# Antibody mutations at a charged surface of a DUF3718 protein

The surface covered by this antibody Fv consisted of helical stretches and short loops on a DUF3718 domain-containing protein from Alteromonadales. It was rich in lysine and arginine, with acidic, polar and a few aliphatic side chains among them. All structures and binding outcomes described here were computed, and none was measured.

Target sequence: MKNILLALAITLLLSAYSAQSHAQNVALSLCEYVSVDDKSRLRSFLKTNKLKIRQIFDDVKCNGQNLVAFAGSNNAIKTGSLMLAKLPKATVEGLISTISSTELTAVAQKRING

Starting Fv: VH: QVQLQQSGAELVKPGASVKLSCKASGYTFTDFDMYWVKQRPGQGLEWIGEIDPEDDETNFNEKFKSKATLTVDKSSSTAYMQLSSLTSEDSAVYYCTRGIFSDYWGQGTLVTVSA VL: DIQMTQSPASLSVSVGETVTITCRASENIYKKLAWYQQKQGKSPQLLVYAASKLGDGVPSRFSGSGSGTQYSLKINSLQSEDFGSYYCQHYSSLTITFGGGTKLEIK

Predicted complex (target, then binder):
């Protein structure tokens, strides 16, 4: 009985650790591509890993910022614009005040109005 | 192996148009923007514009906005640049290159505009 | 448009010397800067991106540095194959500008 409960707890902990490790690896890669403004490798990474920005956006932070705000802080216009084009308009409306870049704010406004 | 294979040299008359091609291989064509760059003999590099093969969106150097037209054919993984109303100032080598920091370049196409 | 002022326009140097080429942007480009080498009669080749990251296969004698408006490319222990032209390029806005180039010649 005690050994079965311990084995179940270890299995649950290993599963939780593995899921968290995978999310951290995705987040680190996304943050890196945005920081250097590598739109092409960001797009390739998402396709290869069968990821969609709208599905992962709320789960990824870079230096405590959402991905678009992080793009603004890094003046990452190409990656920021790519992500804004893929996000729901309501999501863009909710995050536009977090964008420090004038150019990305204009892209976000265009997304909301289009 | 990523390759950008450009079309052959062009000798054209003033006022004509020319369409240059850039065939991509070794990567997913729609993942990378295609950039076009001009270099006159003995001169530096000049950015003409770019096209995103995913959605055909373009951005241009204002100097070339009325001179150049950029298109892609996804089925053949080929980018095109048409240059219109050619003058002697358009005599140059034209490069295609991929990505925002251009890690692969075509071999260049020489365009000579001569009466 | 962001203007890139590259200096010097030309250099005459010997094999084994250390060379520094500079590039000044008219405004902050947030390290969104690339360096290219072009040998005579050849296409340009990427050396550095993001101000300091080496392109694939680029020898470690090349290094990039800088921030804000001031950037440099350094070539340690110059080799005979390093002669040619060097260009900086920003990608900090939707419009792209190259520096005027630096021609590196054998002394």
């Amino acid at each position: 009985m005690k050994n079965i409960l311990l084995a179940l707890a270890i299995t649950l902990l290993l599963s939780a650790y593995s899921a968290q490790s995978h999310a951290q690896n995705v987040a680190l890669s996304l943050c890196e591509y945005v920081s250097v403004d590598d739109k092409s490798r960001l797009r390739s990474f998402l396709k290869t890993n069968k990821l969609k920005i709208r599905q992962i956006f709320d789960d990824v932070k870079c230096n405590g910022q959402n991905l678009v705000a992080f793009a603004g802080s890094n003046n990452a216009i190409k990656t920021g614009s790519l992500m804004l084009a893929k996000l729901p308009k309501a999501t863009v409306e909710g995050l536009i005040s977090t964008i420090s870049s004038t150019e990305l704010t204009a892209v976000a406004q265009k997304r909301i109005n289009g | 192996q990523v390759q950008l294979q450009q079309s052959g040299a062009e000798l054209v008359k003033p006022g004509a148009s020319v369409k240059l091609s850039c065939k991509a291989s070794g990567y997913t064509f729609t993942d990378f923007d295609m950039y076009w760059v001009k270099q006159r003999p003995g001169q530096g590099l000049e950015w003409i514009g770019e096209i995103d093969p995913e959605d055909d969106e373009t951005n241009f150097n204002e100097k070339f906005k009325s001179k150049a037209t950029l298109t892609v054919d996804k089925s053949s993984s080929t980018a095109y640049m048409q240059l219109s109303s050619l003058t002697s100032e358009d005599s140059a080598v034209y490069y295609c290159t991929r990505g925002i920091f251009s890690d692969y370049w075509g071999q260049g196409t020489l365009v000579t505009v001569s009466a | 448009d962001i203007q890139m002022t590259q200096s010097p326009a030309s250099l005459s140097v010997s094999v084994g010397e250390t060379v520094t080429i500079t590039c000044r942007a008219s405004e902050n480009i947030y390290k969104k800067l690339a360096w290219y080498q072009q040998k005579q009669g050849k296409s340009p080749q990427l050396l550095v991106y993001a101000a300091s990251k080496l392109g694939d296969g680029v020898p470690s004698r090349f290094s990039g540095s800088g921030s804000g408006t001031q950037y440099s490319l350094k070539i340690n222990s110059l080799q005979s194959e390093d002669f040619g032209s060097y260009y900086c390029q920003h990608y900090s806005s939707l419009t792209i500008t190259f520096g005027g180039g630096t021609k590196l010649e054998i002394k």

Residues are numbered sequentially along each chain, not by an antibody convention. Each mutant was made from the best design so far, called the template, and compared with it.

## Heavy-chain Phe32→Tyr / light-chain Lys53→Arg

The predicted affinity of this mutant trailed that of the template. Heavy-chain Tyr32, in CDR-H1, rested on target Ser40 as the phenylalanine had. Light-chain Arg53, in CDR-L2, traded packing on target Val36 for a salt bridge with target Glu32, while light-chain Leu94 lost touch with target Lys78. These contacts did not clearly explain the decline.

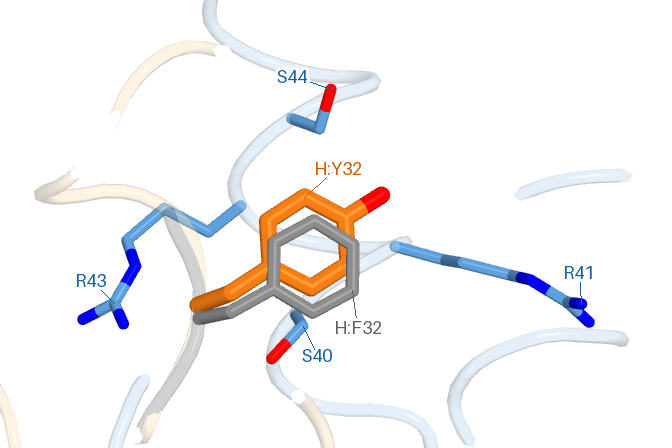
Heavy-chain Phe32→Tyr, with the old side chain in gray, the new one in orange, and target Ser40, Arg41, Arg43 and Ser44 in blue. These views use one predicted model apiece and draw its polar contacts as dashes; the text follows the consensus of the predictions, so the two can differ.

## Light-chain Tyr30→Leu / Ser92→Ala

With these mutations, the template was predicted to remain much the better binder. Both original residues had met target Asn75: Tyr30 in CDR-L1 by packing, and Ser92 in CDR-L3 through backbone and side-chain hydrogen bonds. The mutant could not be placed reliably on the target. Losing the serine hydroxyl was one plausible cause, though the two mutations were not separated.

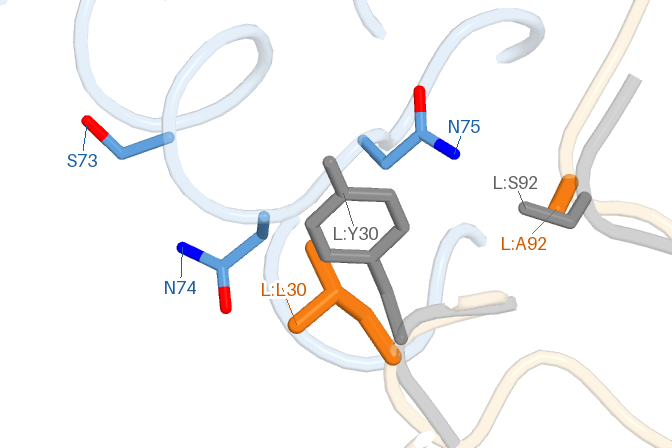
Light-chain Tyr30→Leu / Ser92→Ala beside target Ser73, Asn74 and Asn75.

## Light-chain Ser92→Met / Leu94→Tyr

This mutant was expected to bind far more weakly than the template. Methionine removed the hydroxyl that had bonded to target Asn75, and tyrosine put a large ring where Leu94 had lain against target Ile77 and Lys78. No dependable pose emerged, so crowding of CDR-L3 remained a conjecture.

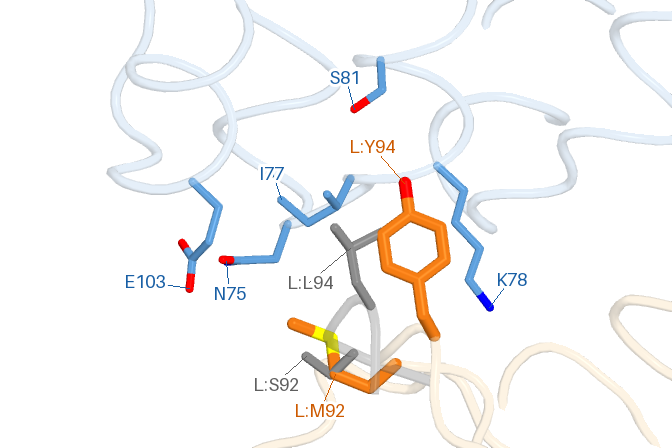
Light-chain Ser92→Met / Leu94→Tyr near target Asn75, Ile77 and Lys78.

## Heavy-chain Asp31→Ser / Asp33→Glu

Set against the template, this mutant's predicted binding was judged far worse. In CDR-H1, Asp31 had paired with target Lys47 and hydrogen-bonded to target Ser40, Arg43 and Ser44, while Asp33 had bridged target Lys39 and Arg43. The mutant's position was uncertain. Removing one charge and extending the other may have upset the fit to this basic helix.

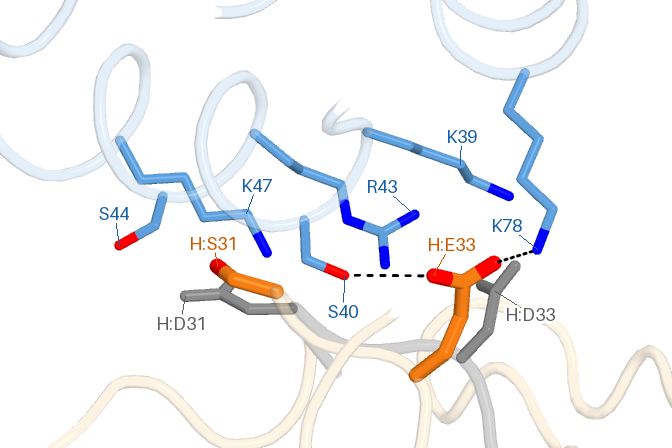
Heavy-chain Asp31→Ser / Asp33→Glu with target Lys39, Ser40, Arg43, Ser44 and Lys47.

## Light-chain Lys53→Asn / Ser92→Ala

The computed effect of this pair was a looser hold on the target. Lys53 had leaned on target Val36 and Ser92 had bonded to target Asn75, but the new contacts could not be resolved. Every Ser92 replacement had now accompanied a predicted loss, which suggested a role for its hydroxyl, although each came with another mutation.

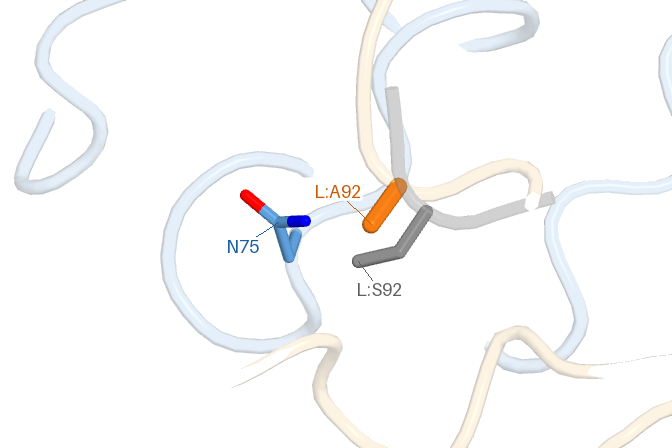
Light-chain Ser92→Ala beside target Asn75.

## Heavy-chain Phe101→Ser / light-chain Tyr30→Asp

Modelling estimated that these mutations sharply diminished binding. They removed two aromatic contacts, heavy-chain Phe101 in CDR-H3 on target Asp38 and light-chain Tyr30 on target Asn75. No convincing complex was found. Small polar side chains probably could not replace the lost packing surface.

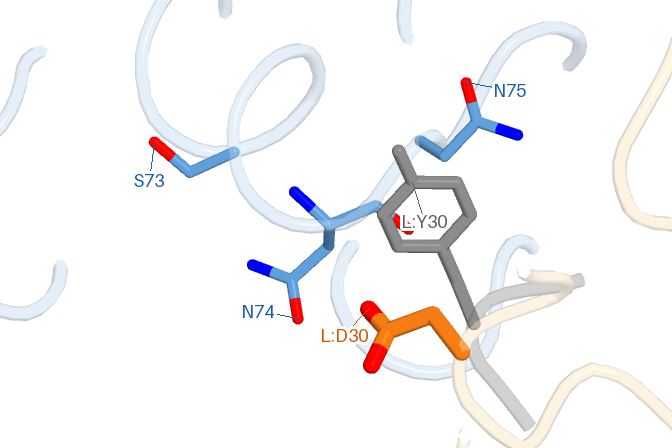
Light-chain Tyr30→Asp, laid onto the template's pose, with target Ser73, Asn74 and Asn75.

## Heavy-chain Asp52→Pro / Phe101→Ala

The predicted affinity conferred by this pair fell far below the template's. Asp52, in CDR-H2, had formed salt bridges with target Lys39 and Arg43. Proline removed that charge and constrained the backbone, while alanine removed the ring lying on target Asp38. Either could have done the harm, and the mutant had no trustworthy pose to inspect.

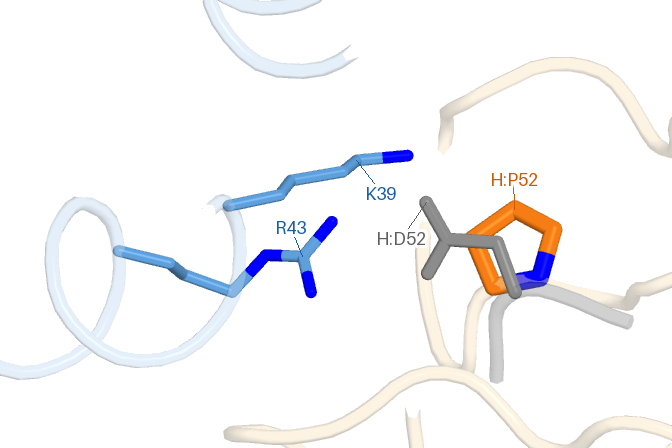
Heavy-chain Asp52→Pro facing target Lys39 and Arg43.

## Light-chain Lys53→Arg / Tyr91→Trp

With this pair in place, the template was predicted to be outperformed. Arg53 left target Val36 to pack against target Glu32 and form a salt bridge with it. In CDR-L3, Tyr91 had only grazed target Val36 and Asp37, whereas Trp91 hydrogen-bonded to the Val36 backbone, presumably through its indole NH.

Elsewhere, heavy-chain Ile100 gained packing on target Asp38, and heavy-chain Phe101 on target Arg41. Light-chain Lys32 gave up target Ser35 and Asp37 and bonded to the target Asn75 backbone, while heavy-chain Asp31 lost its bond to target Ser40. Arg53 had also appeared in an unsuccessful mutant, so its salt bridge alone did not guarantee a gain. Both mutations were carried forward as the new template.

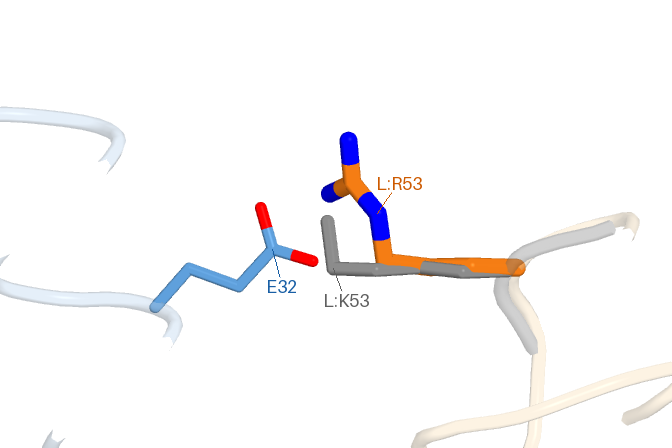
Light-chain Lys53→Arg beside target Glu32, with the earlier binder laid onto the mutant's pose.

## Heavy-chain Asp31→Met / Phe101→Tyr

One would have expected this mutant to bind about as tightly as the template. Met31 lost the salt bridge to target Lys47 but kept the backbone bond to target Arg43 and packed along target Arg43, Ser44 and Lys47. Tyr101 exchanged packing on target Asp38 for hydrogen bonds to Asp38 and target Arg41. The exchanges seemed to balance, and neither mutation was kept.

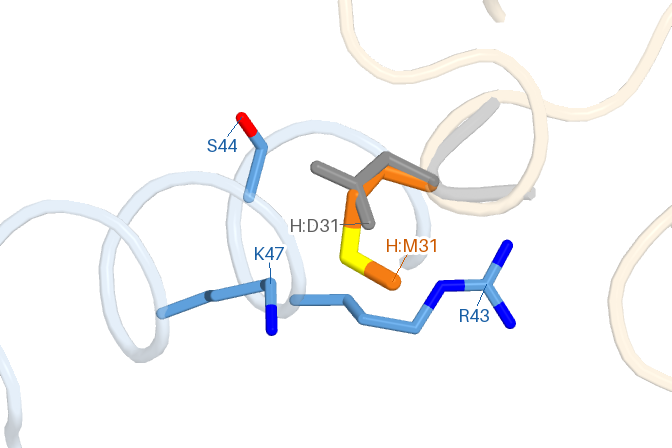
Heavy-chain Asp31→Met against target Arg43, Ser44 and Lys47.

## Heavy-chain Phe32→Ile / Glu50→Trp

In the computed comparison, this mutant's binding came out far worse than the template's. Phe32 had covered target Ser40, Arg41 and Ser44, but isoleucine scarcely reached Ser40. In CDR-H2, Trp50 packed on target Lys78 where glutamate had formed a salt bridge.

Heavy-chain Asp33 also lost its bridges to target Lys39 and Arg43, and heavy-chain Glu54 its bridge to Arg43. New contacts from heavy-chain Glu57 to target Lys39 and light-chain Ser93 to target Lys78 apparently could not compensate.

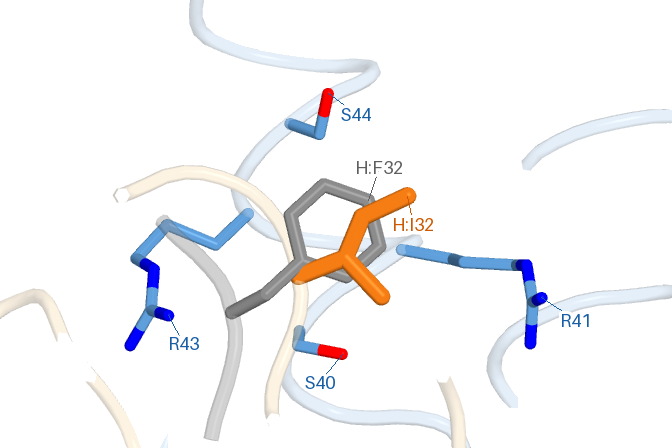
Heavy-chain Phe32→Ile with target Ser40, Arg41, Arg43 and Ser44.

## Heavy-chain Thr30→Tyr / Glu50→Phe

These mutations loosened the modelled hold on the target. Tyr30, in CDR-H1, kept the threonine's backbone bond to target Arg43, but Phe50 only brushed target Lys78. Hydrogen bonds appeared from light-chain Tyr49 to target Glu32 and from the light-chain Ser93 backbone to target Lys78. Both aromatic replacements of Glu50 had forfeited its salt bridge, a likely contributor to both declines.

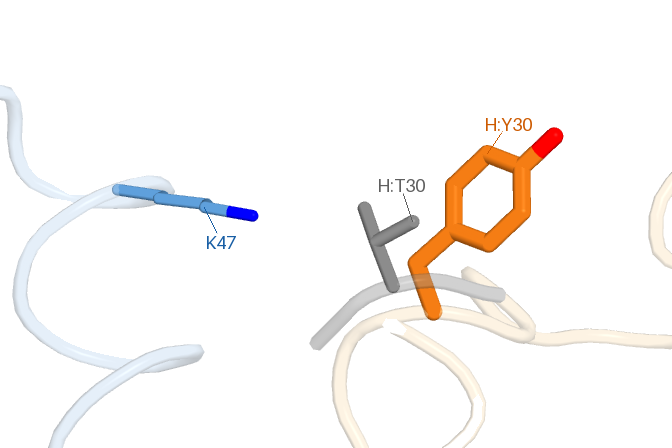
Heavy-chain Thr30→Tyr near target Lys47.

## Heavy-chain Asp31→Met / light-chain Ala51→Phe

The model estimated that this pair left binding essentially unchanged. Heavy-chain Met31 again replaced the salt bridge to target Lys47 with packing along target Arg43, Ser44 and Lys47. Light-chain position 51, in CDR-L2, made no stable target contact with either side chain. This strengthened the inference that methionine could substitute for the charge by lying along the basic residues' hydrocarbon stems. The template was retained.

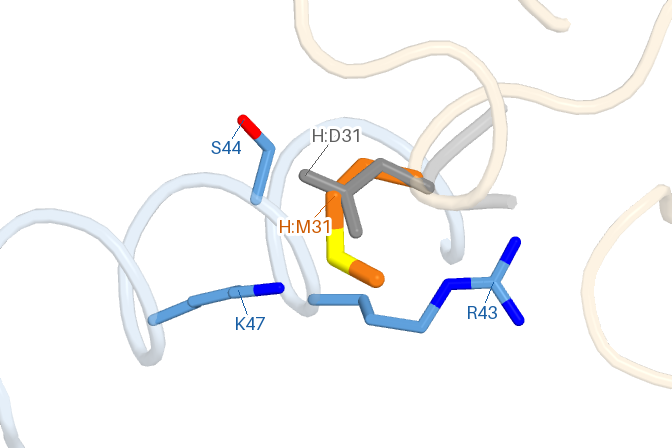
Heavy-chain Asp31→Met alongside target Arg43, Ser44 and Lys47.

## Heavy-chain Ile100→Pro / light-chain Ala50→Leu

This mutant's computed affinity lagged far behind the template's. Heavy-chain Pro100, in CDR-H3, still touched target Asp38. Light-chain Leu50 packed on target Glu32 and Val36, where alanine had just skimmed Val36, and heavy-chain Asp33 gained a bridge to target Lys78. However, heavy-chain Phe101 stopped packing on target Asp38, and light-chain Arg53 on target Glu32. The new side chains may have displaced their neighbours, but the contacts did not account for so large a drop.

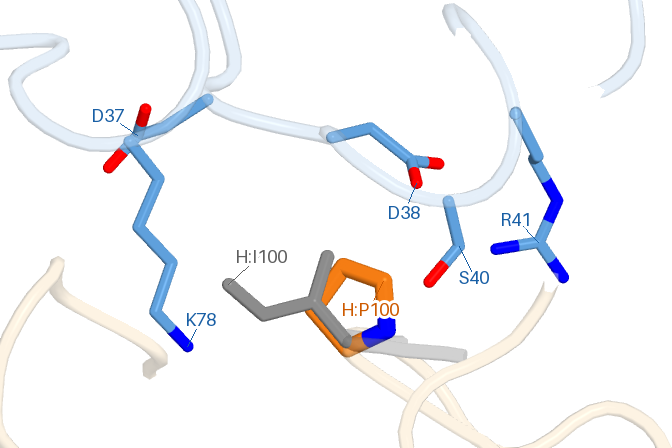
Heavy-chain Ile100→Pro among target Asp37, Asp38, Ser40, Arg41 and Lys78.

## Heavy-chain Asp31→Gly / light-chain Arg53→Ser

Had these mutations been adopted, the earlier template would have been the better predicted binder. Heavy-chain Gly31 lost the bridge to target Lys47 and made only glancing contact with target Ser40, Arg43 and Ser44. Light-chain Ser53 lost both packing and charge pairing with target Glu32. Unlike methionine at heavy-chain 31, these short residues seemed to offer nothing in return.

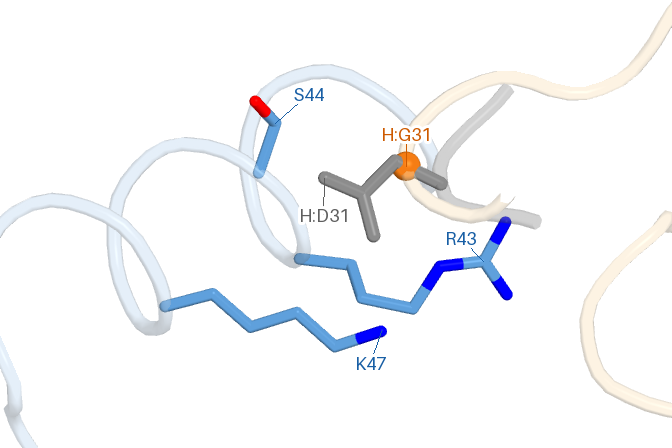
Heavy-chain Asp31→Gly with target Arg43, Ser44 and Lys47.

## Heavy-chain Asp31→Leu / light-chain Lys32→Met

Far weaker binding was expected of this mutant than of the template. Leucine removed the heavy-chain charge facing target Lys47. In CDR-L1, light-chain Lys32 had packed on target Val36 and hydrogen-bonded to the backbones of target Asn74 and Asn75, and methionine lacks its amino group. No reliable pose was obtained. Since uncharged Met31 had been tolerated, the lysine was the stronger suspect, though branched leucine might also have fitted poorly.

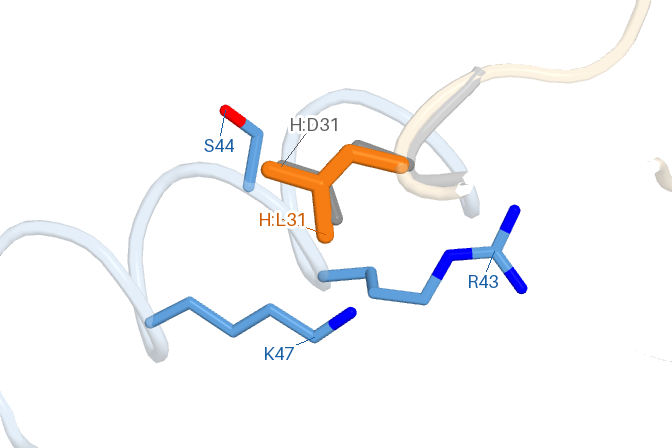
Heavy-chain Asp31→Leu, laid onto the template's pose, with target Arg43, Ser44 and Lys47.

## Heavy-chain Glu54→Asp / light-chain Lys32→Glu

This mutant's modelled binding was judged far poorer than the template's, and its placement was unresolved. Aspartate shortened the CDR-H2 side chain that had bridged to target Arg43. Glutamate reversed the charge of light-chain Lys32 and could not donate hydrogen bonds to the backbones of target Asn74 and Asn75. Both Lys32 replacements were thus consistent with a need for a donor there.

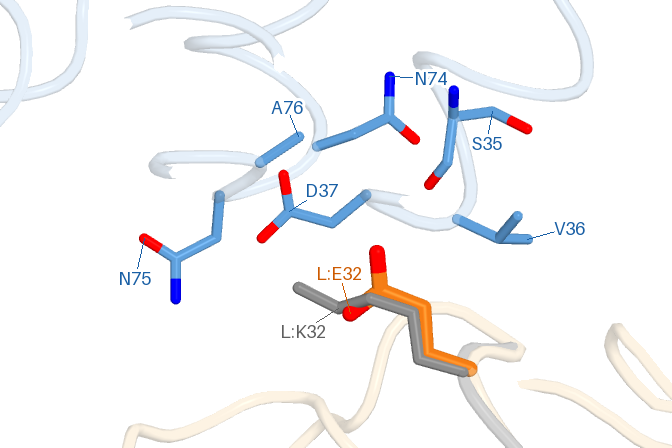
Light-chain Lys32→Glu, laid onto the template's pose, near target Val36, Asp37, Asn74 and Asn75.

## Light-chain Tyr30→Leu / Ser93→Asn

The predicted result of these mutations was a tighter hold on the target. Leu30 packed on target Asn74 alone, whereas tyrosine had also covered target Asn75. In CDR-L3, Ser93 had touched target Ile77, but Asn93 made no lasting contact. Instead, neighbouring light-chain Leu94 gained packing on target Ile77 and Lys78.

Since both mutated residues lost contacts, the benefit may have come from this reseating of Leu94. The result also pointed to Ser92→Ala as the likelier problem in the earlier Leu30 mutant, although the template had since changed. Both mutations were carried forward.

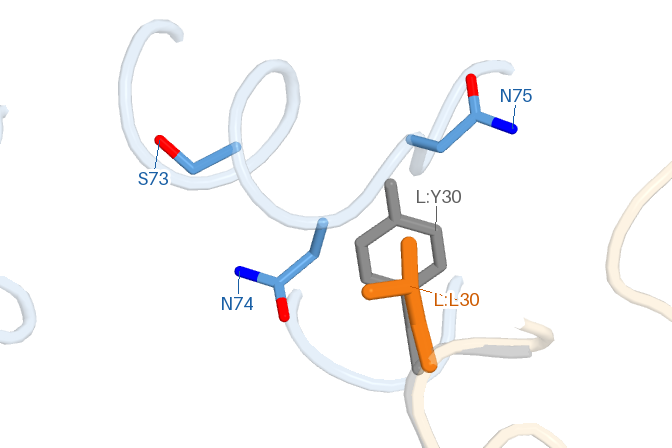
Light-chain Tyr30→Leu beside target Ser73, Asn74 and Asn75.

## Heavy-chain Ile100→Leu / Phe101→Tyr

Modelling indicated that this pair greatly reduced binding. Ile100 had spanned target Asp38 and Lys78, but leucine reached only Asp38. Tyr101 kept the backbone bond to target Arg41 yet packed on target Val36 instead of Asp38 and Arg41. Light-chain Leu94 also lost target Ile77. Tyr101 had been tolerated in another pairing, so isoleucine's shape may have mattered, alone or together with its neighbour.

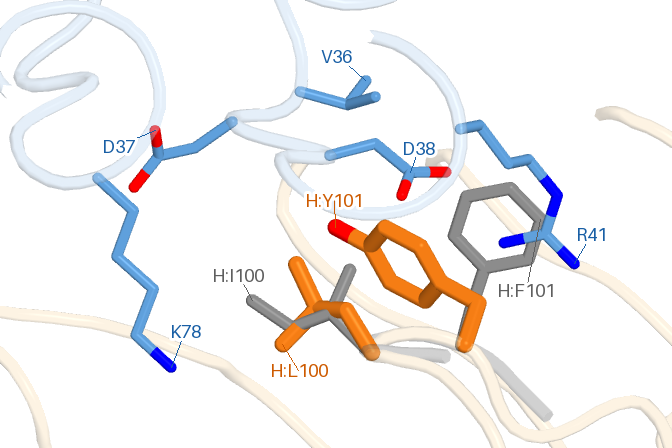
Heavy-chain Ile100→Leu / Phe101→Tyr with target Val36, Asp37, Asp38, Arg41 and Lys78.

## The final design

The best design carried light-chain Tyr30→Leu / Lys53→Arg / Tyr91→Trp / Ser93→Asn on an unchanged heavy chain. It was predicted to bind far better than the starting Fv, with a confidently modelled interface.

Final Fv: VH: QVQLQQSGAELVKPGASVKLSCKASGYTFTDFDMYWVKQRPGQGLEWIGEIDPEDDETNFNEKFKSKATLTVDKSSSTAYMQLSSLTSEDSAVYYCTRGIFSDYWGQGTLVTVSA VL: DIQMTQSPASLSVSVGETVTITCRASENILKKLAWYQQKQGKSPQLLVYAASRLGDGVPSRFSGSGSGTQYSLKINSLQSEDFGSYYCQHWSNLTITFGGGTKLEIK

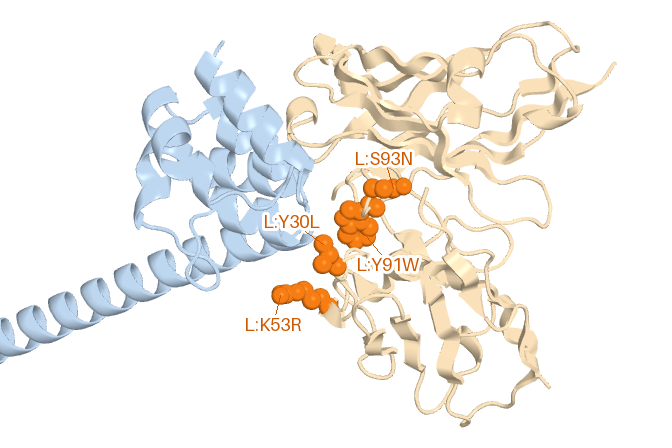
The final complex, with the target in pale blue, the binder in pale orange, and side chains that differ from the start as orange spheres.

## What the predictions favored

The target's basic residues called for heavy-chain acids: Asp33 and Asp52 at target Lys39 and Arg43, Glu54 at target Arg43 and Lys47, Glu50 at target Lys78, and Asp103 at target Arg41. Heavy-chain 31 accepted aspartate or methionine. Heavy-chain Phe32, Ile100 and Phe101 supplied the packing across target Asp38, Ser40, Arg41, Ser44 and Lys78. Heavy-chain Arg98, close to the like charge of target Arg41, was never tested.

On the light chain, the predictions favored Arg53 opposite target Glu32 and hydrogen-bond donors aimed at the target's backbone, with Trp91 at target Val36 and Lys32 at target Asn74 and Asn75. They also favored keeping Ser92 and having leucines at light-chain 30 and 94 for packing, the latter beside Asn93.

They disfavored aromatics in place of heavy-chain Glu50, small residues at heavy-chain 31 or 101, and replacement of heavy-chain Ile100 or light-chain Lys32 or Ser92. Every mutation was tested in a pair, so these preferences for individual positions remained inferences.